The starting design is a 75-residue helical minibinder that lays its first and third helices against a largely helical surface of its target, a tRNA wybutosine-synthesis domain-containing protein from Actinomycetes.

Target: MSMATARLMETWAHGQDVAAALGVYVPPTNRLRSIAHLGVRTRDFAYAVNDLTPPAEEFRFELTAPEGDDIWTWGPDDAAQRVTGPAADFCLLVTQRANPADLDLTAVGPDATAWIAIAQVFAGPPGAGRDPKVDA

Starting binder: NFKDLSIEELLKKFKKSIGKLIEELPSEEDKKIMRKSKKEVSKIIKKDGDYSKEDIKNFAKIMNNNIEELLEKLQ

Folding the sequences together gives this model.
């Protein structure tokens, strides 16, 4: 991954912080595919940051594109460990900009379920991102 | 704790992040776009908490039109 790509994703994440604080919805677009793909490709980074061994099983990712009817897929069709849901939510998860409890992501299998709690693409402290929202 | 940052502090972090991004972009055209974005964020910061609907719209344009467009280019 190039340094430009890493900086851009970091800038996108900081922008999400501003949007959340302003109470502004920035509609996601299919241009988020690169962030989603980075989250998939860096599955094992989250384990390393937490001093854990990554699972031997590959995960299946099936992420609904923000625009149109496409589903973005990675990993084996027959994987027992699976992550599904909106790609925009997945981008927030892997950049630690939202708590998994506030997202419409579904995990199947114990390893995929545990991974959602620790997913991160950036170097830095581990964690579940933001605190879960309470009724506003 | 990150969740206690003011909107002004978050905008300043966003602006700083754009500055770092500009240094890494391979295209002068993309650098120009992001320099303009950085200036627009500075104008919003100078509102000192008095953010209009137009300020919010301009921020959303930076996110949607400039940052996300670059995501597509750098794939």
């Amino acid at each position: 991954m190039s340094m430009a790509t890493a900086r851009l994703m970091e800038t996108w994440a900081h922008g999400q912080d501003v949007a959340a604080a302003l109470g502004v919805y920035v509609p996601p677009t299919n241009r988020l595919r690169s962030i989603a793909h980075l989250g998939v490709r860096t599955r094992d980074f989250a384990y390393a940051v937490n001093d854990l061994t990554p699972p031997a099983e590959e995960f299946r990712f099936e992420l609904t594109a923000p625009e149109g009817d496409d589903i973005w897929t990675w990993g084996p069709d027959d994987a027992a460990q699976r992550v599904t849901g909106p790609a925009a939510d997945f981008c927030l998860l892997v950049t630690q900009r939202a708590n998994p409890a506030d997202l419409d992501l579904t995990a199947v299998g114990p390893d995929a379920t545990a991974w959602i709690a620790i997913a991160q693409v950036f170097a830095g402290p581990p964690g579940a991102g933001r605190d879960p929202k309470v009724d506003a | 704790n990150f969740k206690d940052l003011s909107i002004e502090e978050l905008l300043k972090k966003f602006k700083k992040s754009i500055g770092k991004l500009i240094e890494e972009l391979p295209s002068e055209e993309d650098k120009k776009i992001m320099r303009k974005s950085k200036k627009e964020v500075s104008k919003i910061i100078k509102k000192d908490g008095d953010y209009s609907k137009e300020d919010i719209k301009n921020f959303a344009k930076i996110m949607n039109n400039n940052i996300e467009e670059l995501l597509e280019k750098l794939q």

The binder's helix 1 runs along the target from Met3 to Leu22, while helix 3 reaches target Trp12, Val26, Arg31 and Ile35. All structures here, and the binding outcomes judged from them, are computed rather than measured. Each step makes substitutions in the parent sequence, the best binder so far.

## Step 1

Binder Phe14 and Phe59 both touch target Gly15 and Val18, and binder Glu24 touches target Met3, Ala4 and Arg7. How do Phe14→His, Glu24→Met and Phe59→Leu affect recognition of the target?

Prediction: Recognition suffers, so the parent sequence stays. The new histidine and leucine both lose Gly15 and Val18, and the methionine loses Ala4. Reduced hydrophobic cover is a plausible cause.

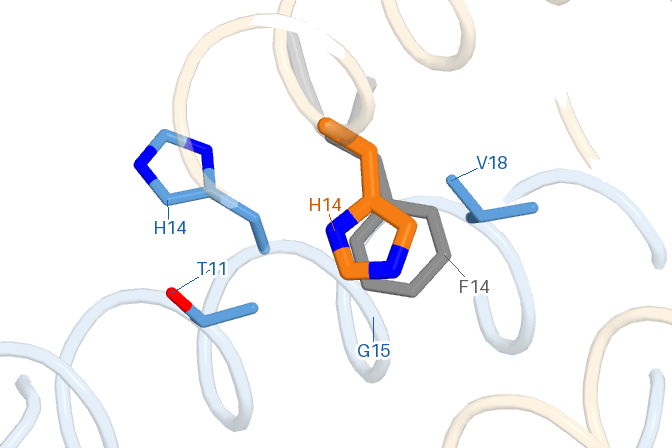
Phe14→His, with the old side chain gray, the new one orange, and target Thr11, His14, Gly15 and Val18 blue. Only one of the repeated predictions is pictured each time, with dashes for its possible hydrogen bonds; the discussion ignores those that don't recur across predictions.

## Step 2

Binder Lys57 and Lys61 make no lasting target contact, while Asn64 hydrogen-bonds through its backbone to target Arg31. Are Lys57→Arg, Lys61→Ile and Asn64→Phe bad news for binding?

Prediction: No, they are good news, and all three are carried forward. Phe64 settles against target Trp12, Gly15, Gln16, Ala19 and Val26. Arg57 reaches target Val24, and Ile61 grazes target Val26. Burying the ring probably helps, though the three contributions are not separated here.

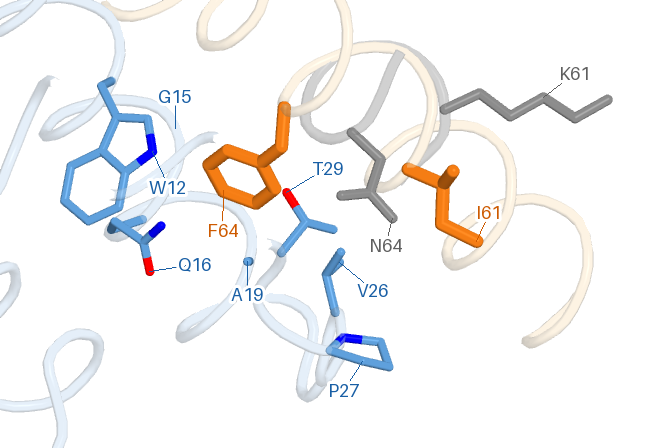
Asn64→Phe and Lys61→Ile beside target Trp12, Gln16 and Val26.

## Step 3

Binder Phe64 now occupies the patch between target Trp12 and Val26. Would Phe64→Tyr be expected to raise or lower binding?

Prediction: Lower it, most likely, so Phe64 stays. Tyrosine leaves the patch for target Thr29 and Arg31. Its only addition is a hydroxyl, which suggests that the site lacks either room or a hydrogen-bond partner for that group.

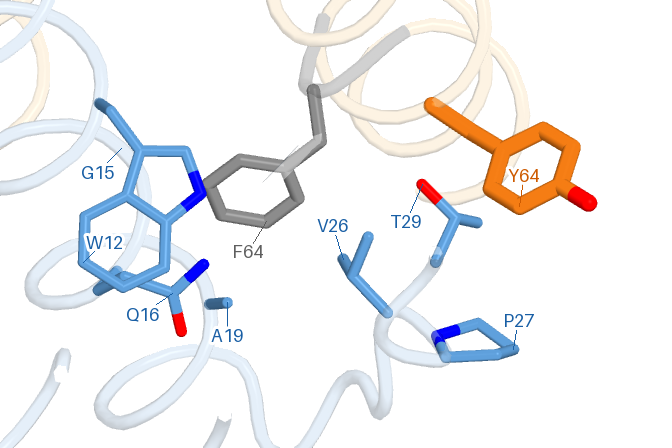
Phe64→Tyr with target Trp12, Val26 and Thr29.

## Step 4

Binder Ile7 rests on target Ala21 and Leu22, loop residue Leu25 brushes target Leu8, and Phe64 fills its patch. Should Ile7→Phe, Leu25→Gly and Phe64→Leu be considered a gain-of-binding combination?

Prediction: No, it loses much binding and is dropped. The binder cannot be placed reliably, so contacts offer no explanation. Losing the ring at 64 and loosening the loop with glycine are both possible causes.

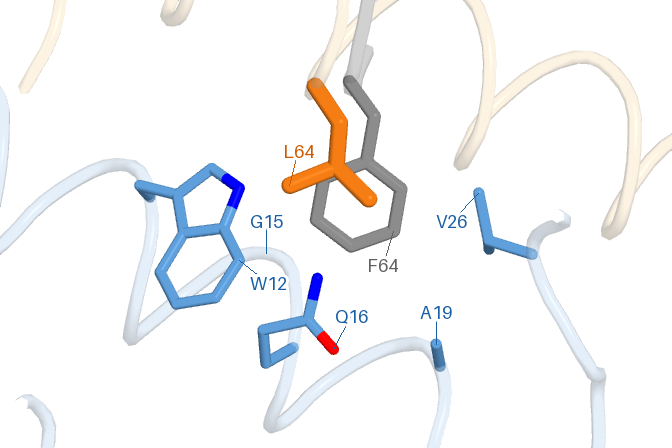
Phe64→Leu with target Trp12, Gly15 and Val26.

## Step 5

Binder Leu71, late in helix 3, touches target Leu8, Met9 and Ile35. What does Leu71→Ile do to recognition?

Prediction: Recognition improves, and Ile71 joins the parent sequence. It keeps those partners and adds target Ser34. The two side chains are equal in size, so branching nearer the backbone probably gives a better fit between the target's helices.

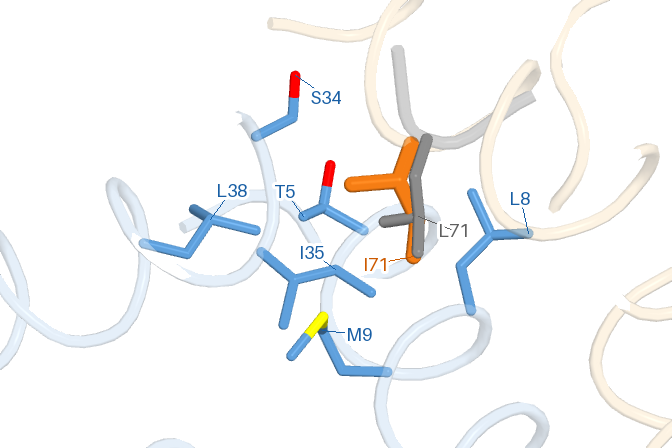
Leu71→Ile among target Leu8, Met9, Ser34 and Ile35.

## Step 6

Binder Lys20 lies near the like charge of target Arg7, while Glu69 and Glu72 skim target Arg31 and Ser34, respectively. Are Lys20→Val, Glu69→Lys and Glu72→Asp bad news for binding?

Prediction: No, neither good nor bad, and none is kept. Val20 leans on Arg7, Asp72 hydrogen-bonds to Ser34, and Lys69 still only skims Arg31. These contacts may matter little, or their effects may cancel.

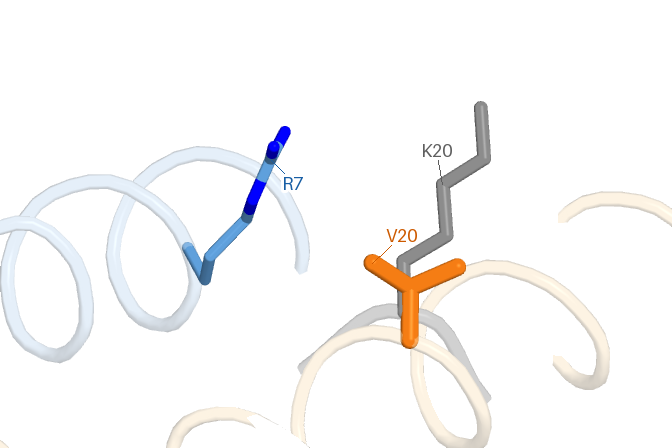
Lys20→Val next to target Arg7.

## Step 7

Binder Leu11 and Phe14 share target Val18, and the terminal Gln75 hydrogen-bonds to target Arg41. Would Leu11→Ala, Phe14→Met and Gln75→Leu raise or lower binding?

Prediction: Lower it sharply, most likely, so the parent sequence stands. Ala11 hardly reaches Val18, Met14 lacks the ring's contact with target Thr11, and Leu75 gives up the hydrogen bond. Thinner packing and the lost bond may add up.

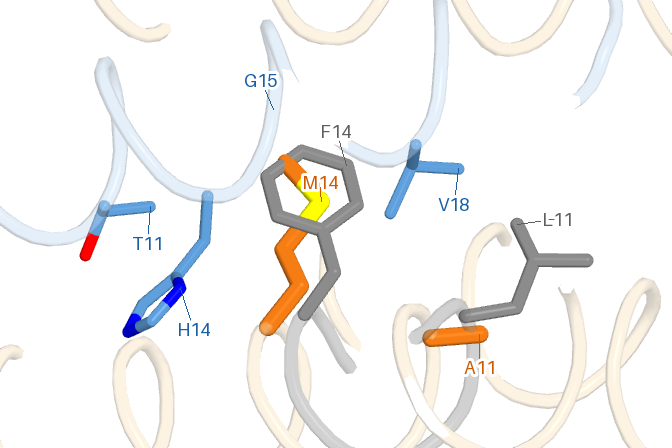
Phe14→Met and Leu11→Ala facing target Thr11, His14 and Val18.

## Step 8

Binder Leu10 lightly touches target Asp17, Val18 and Ala21, while Phe64 and Ile67 both meet target Trp12. Do Leu10→Tyr, Phe64→Tyr and Ile67→Val make a gain-of-binding variant?

Prediction: No, it loses binding heavily and is discarded. Tyr10 packs more firmly, but Tyr64 again leaves Trp12, and the shorter Val67 loses target Leu8 and Thr11. Extra contact on helix 1 apparently cannot repay the losses on helix 3.

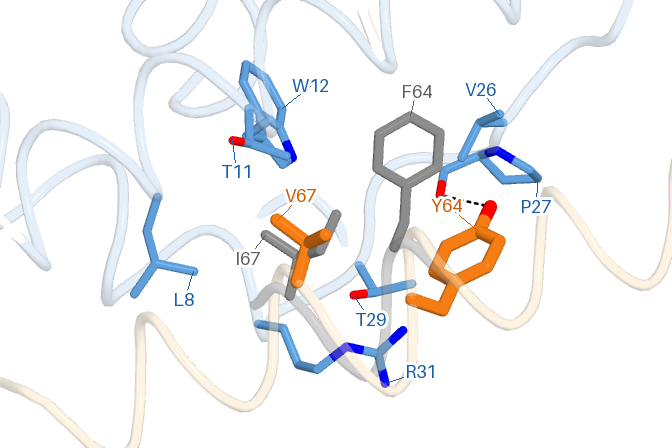
Phe64→Tyr and Ile67→Val with target Leu8, Trp12 and Val26.

## Step 9

Binder Glu24 ends helix 1 against target Met3, Ala4 and Arg7. How does Glu24→Ala affect recognition?

Prediction: Recognition looks essentially the same, and Glu24 remains. Alanine touches the same residues, suggesting that the carboxylate adds little despite the nearby arginine.

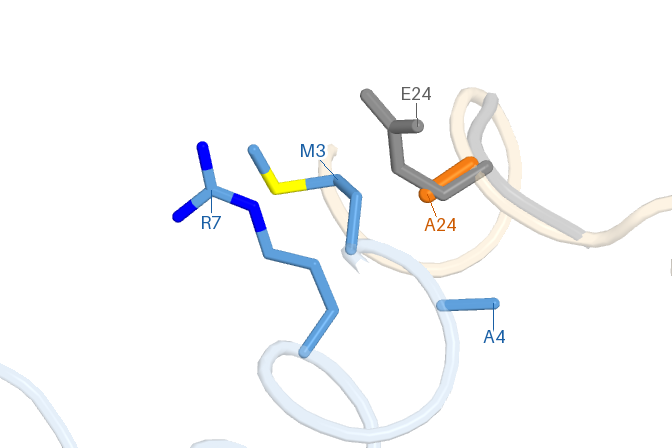
Glu24→Ala beside target Met3, Ala4 and Arg7.

## Step 10

Binder Leu11 covers target Val18, Phe64 lies against target Trp12, and Glu72 grazes target Ser34. Are Leu11→Thr, Phe64→His and Glu72→Asp bad news for binding?

Prediction: Yes, very bad news, and none is kept. Thr11 scarcely meets Val18, and His64 retains only target Val26. Asp72 gains a salt bridge to target Arg31, but that seems too little to offset making two hydrophobic positions smaller and more polar.

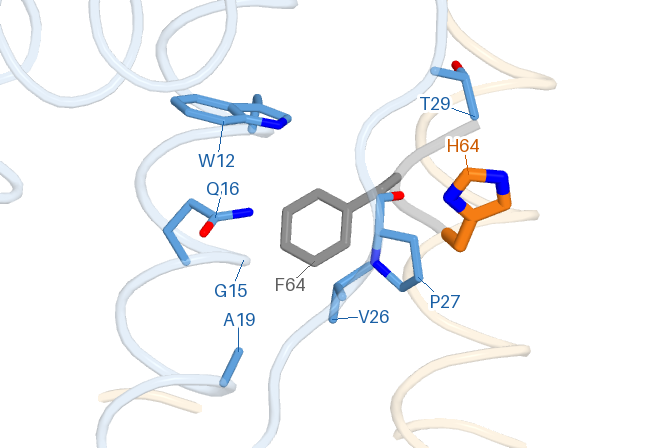
Phe64→His with target Trp12, Gln16 and Val26.

## Step 11

Binder Glu68 hydrogen-bonds to target Trp12 and forms a salt bridge with target Arg31. Ile71 sits between target Leu8 and Ile35, and Gln75 bonds to target Arg41. Would Glu68→Val, Ile71→Tyr and Gln75→Ile raise or lower binding?

Prediction: Lower it greatly, most likely, leaving the parent sequence in place. Tyr71 hydrogen-bonds to the backbone of target Leu8 and Met9, but the polar links at 68 and 75 vanish, and binder Phe64 loses Trp12. Those losses probably outweigh the new bonds.

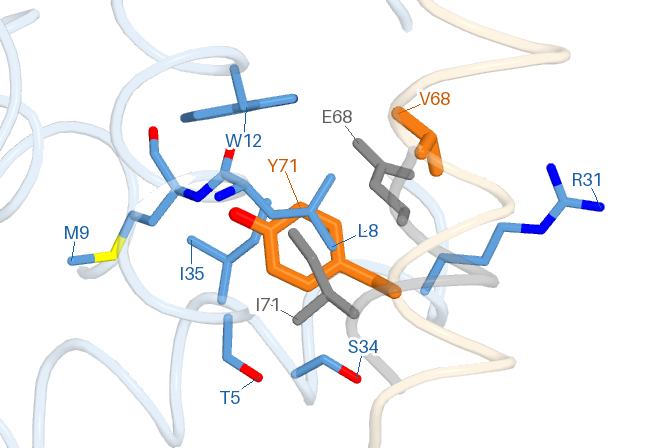
Ile71→Tyr and Glu68→Val among target Leu8, Met9, Trp12 and Arg31.

## Step 12

Binder Lys53, in helix 3, touches target Val24 and hydrogen-bonds to the backbone of target Gly23. Should Lys53→Leu be considered a gain-of-binding variant?

Prediction: No, binding is neutral, and Lys53 stays. Leucine only brushes target Leu22 and Val24. The lost hydrogen bond seems to be worth little, perhaps because water can replace it.

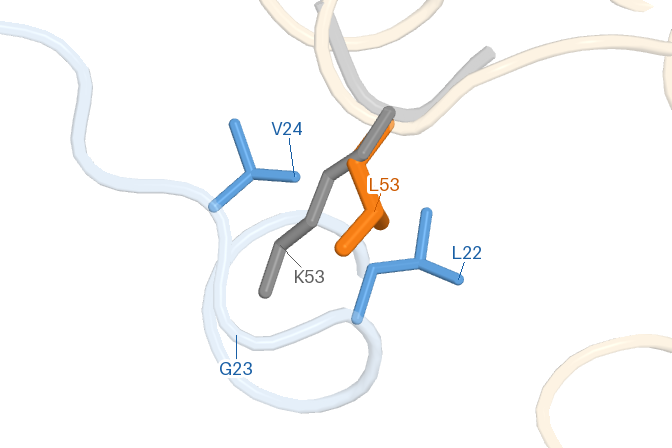
Lys53→Leu near target Leu22, Gly23 and Val24.

## Step 13

Binder Phe2, in the opening loop, touches target Ala21, Ile7 touches target Leu22, and Ile71 reaches target Ser34. What effect do Phe2→Leu, Ile7→Val and Ile71→Leu have on recognition?

Prediction: Recognition suffers, and the variant is set aside. Leu2 has no stable partner, Val7 meets Ala21 and Leu22, and Leu71 loses Ser34. Since this undoes step 5, position 71 probably explains at least part of the decline.

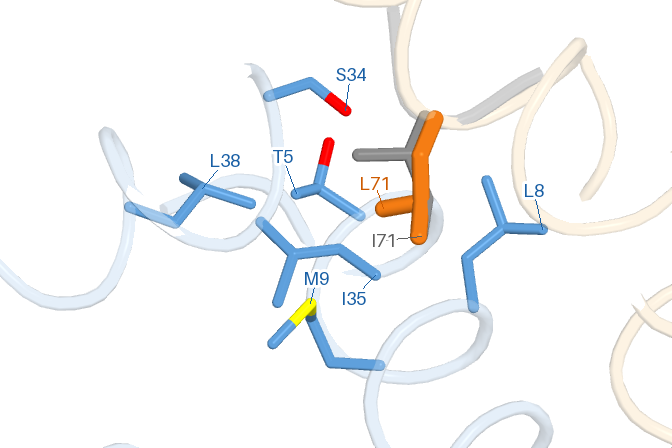
Ile71→Leu among target Leu8, Met9, Ser34 and Ile35.

## Step 14

Binder Phe14 spans target Thr11, His14, Gly15 and Val18. Arg57 hydrogen-bonds to the backbone of target Tyr25, and Ile71 adjoins target Ser34. Are Phe14→Gly, Arg57→Asn and Ile71→Phe bad news for binding?

Prediction: Yes, the loss is large, and the parent sequence stays. Gly14 makes almost no contact, Asn57 loses the hydrogen bond, and Phe71 trades Ser34 for target Thr5 and Leu38. Glycine may both leave a cavity and weaken helix 1, though it is not tested alone.

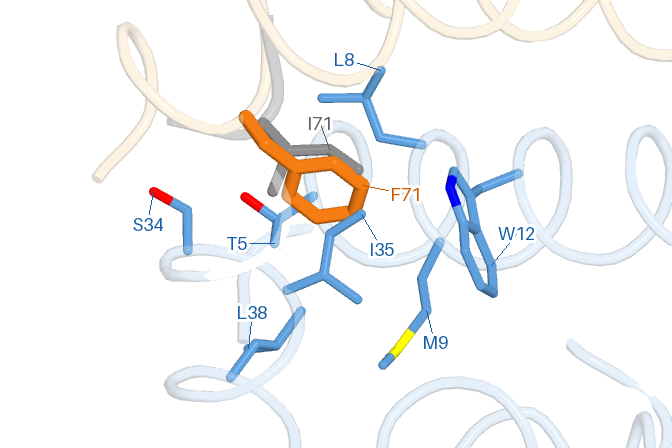
Ile71→Phe with target Thr5, Leu8, Ser34 and Leu38.

## Step 15

Binder Phe14 stretches from target Thr11 to Val18, Leu21 touches target Arg7, Leu8 and Thr11, and Glu72 skims target Ser34. Would Phe14→Leu, Leu21→Ala and Glu72→Lys raise or lower binding?

Prediction: Raise it, most likely, and all three enter the parent sequence. Leu14 keeps target His14, Gly15 and Val18, Ala21 keeps only Arg7, and Lys72 still skims Ser34. Binder Ser17 gains packing against Thr11 and a hydrogen bond to its backbone. Smaller neighbours may let the serine settle closer, but no single substitution can be credited.

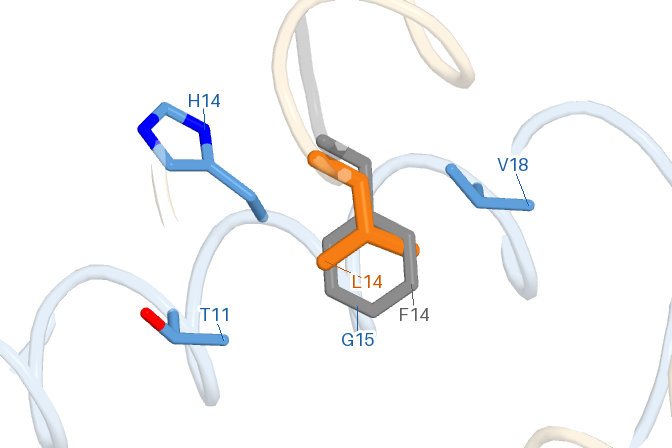
Phe14→Leu facing target Thr11, His14, Gly15 and Val18.

## Step 16

Binder Leu11 rests on target Val18, Glu24 on target Met3, Ala4 and Arg7, and Ile56 on target Leu22. Do Leu11→Lys, Glu24→Leu and Ile56→Leu make a gain-of-binding variant?

Prediction: No, it loses binding severely and is dropped. No dependable bound arrangement emerges, so the new contacts are unknown. Placing lysine's charge against nonpolar Val18 is a reasonable suspect.

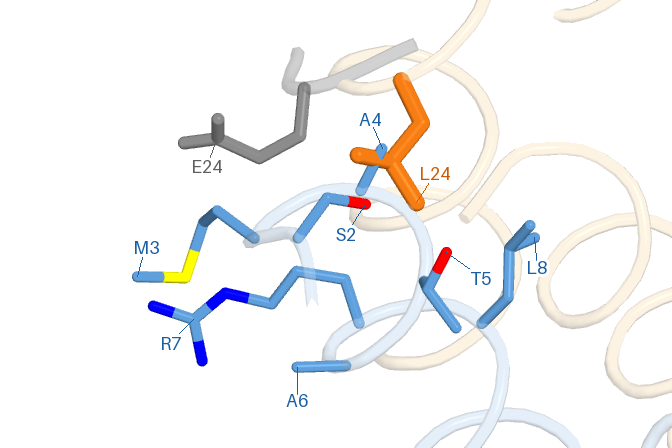
Glu24→Leu, laid onto the earlier design's pose, near target Met3, Ala4 and Arg7.

## Step 17

Binder Leu14 and Phe64 both cover target Gly15, while Arg57 engages target Val24 and Tyr25. How do Leu14→Asp, Arg57→His and Phe64→Arg affect recognition?

Prediction: Recognition suffers greatly, and the parent sequence stands. The binder's placement is too uncertain to read contacts from. Charges at 14 and 64 would presumably be costly to bury where hydrophobic side chains sit.

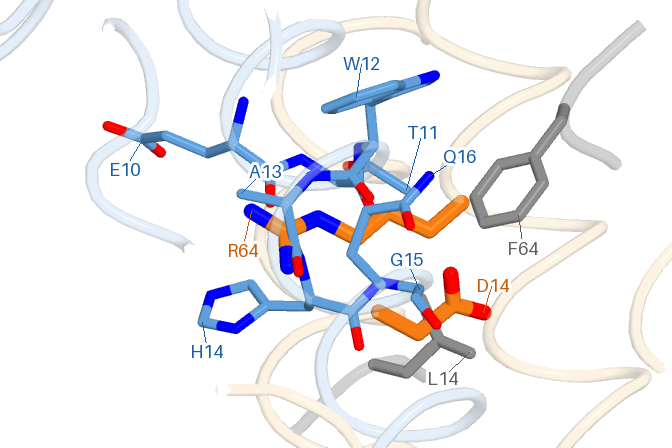
Phe64→Arg and Leu14→Asp, laid onto the earlier design's pose, near target Trp12, His14 and Gly15.

## The resulting design

The best design comes from step 15: NFKDLSIEELLKKLKKSIGKAIEELPSEEDKKIMRKSKKEVSKIIKKDGDYSKEDIRNFAIIMFNNIEELIKKLQ

It carries Phe14→Leu, Leu21→Ala, Lys57→Arg, Lys61→Ile, Asn64→Phe, Leu71→Ile and Glu72→Lys. It is predicted to bind far better than the start, with a confidently modelled interface.

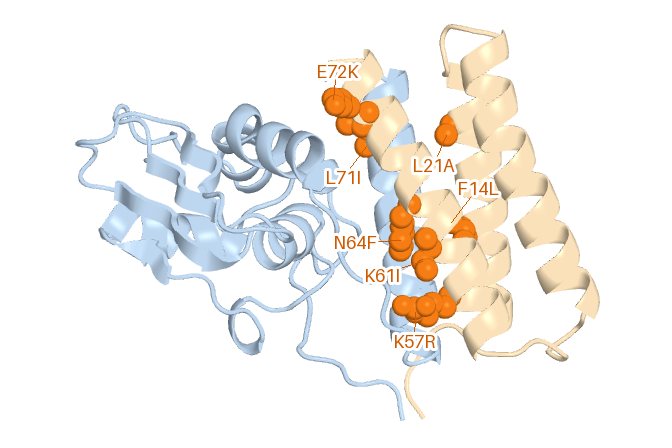
The final complex, with the target pale blue, the binder pale orange, and side chains that differ from the start as orange spheres.

The predictions favor closely fitted hydrophobic side chains on both binding helices. The clearest evidence is for phenylalanine at 64, between target Trp12 and Val26, and isoleucine at 71, between target Leu8 and Ile35. Combined substitutions also support Leu11 and Leu14 over target Val18, and Ile67 against target Leu8, Thr11 and Trp12.

Around this core, the favored design keeps hydrogen bonds from binder Ser17, Arg57, Glu68 and Gln75 to target Thr11, Tyr25, Trp12 and Arg41, respectively. Binder positions 24 and 53 appear more forgiving. The predictions argue against tyrosine at 64 and, less directly, against polar or very small residues at 11 and 14, aromatic rings at 71, and nonpolar replacements at 68 and 75.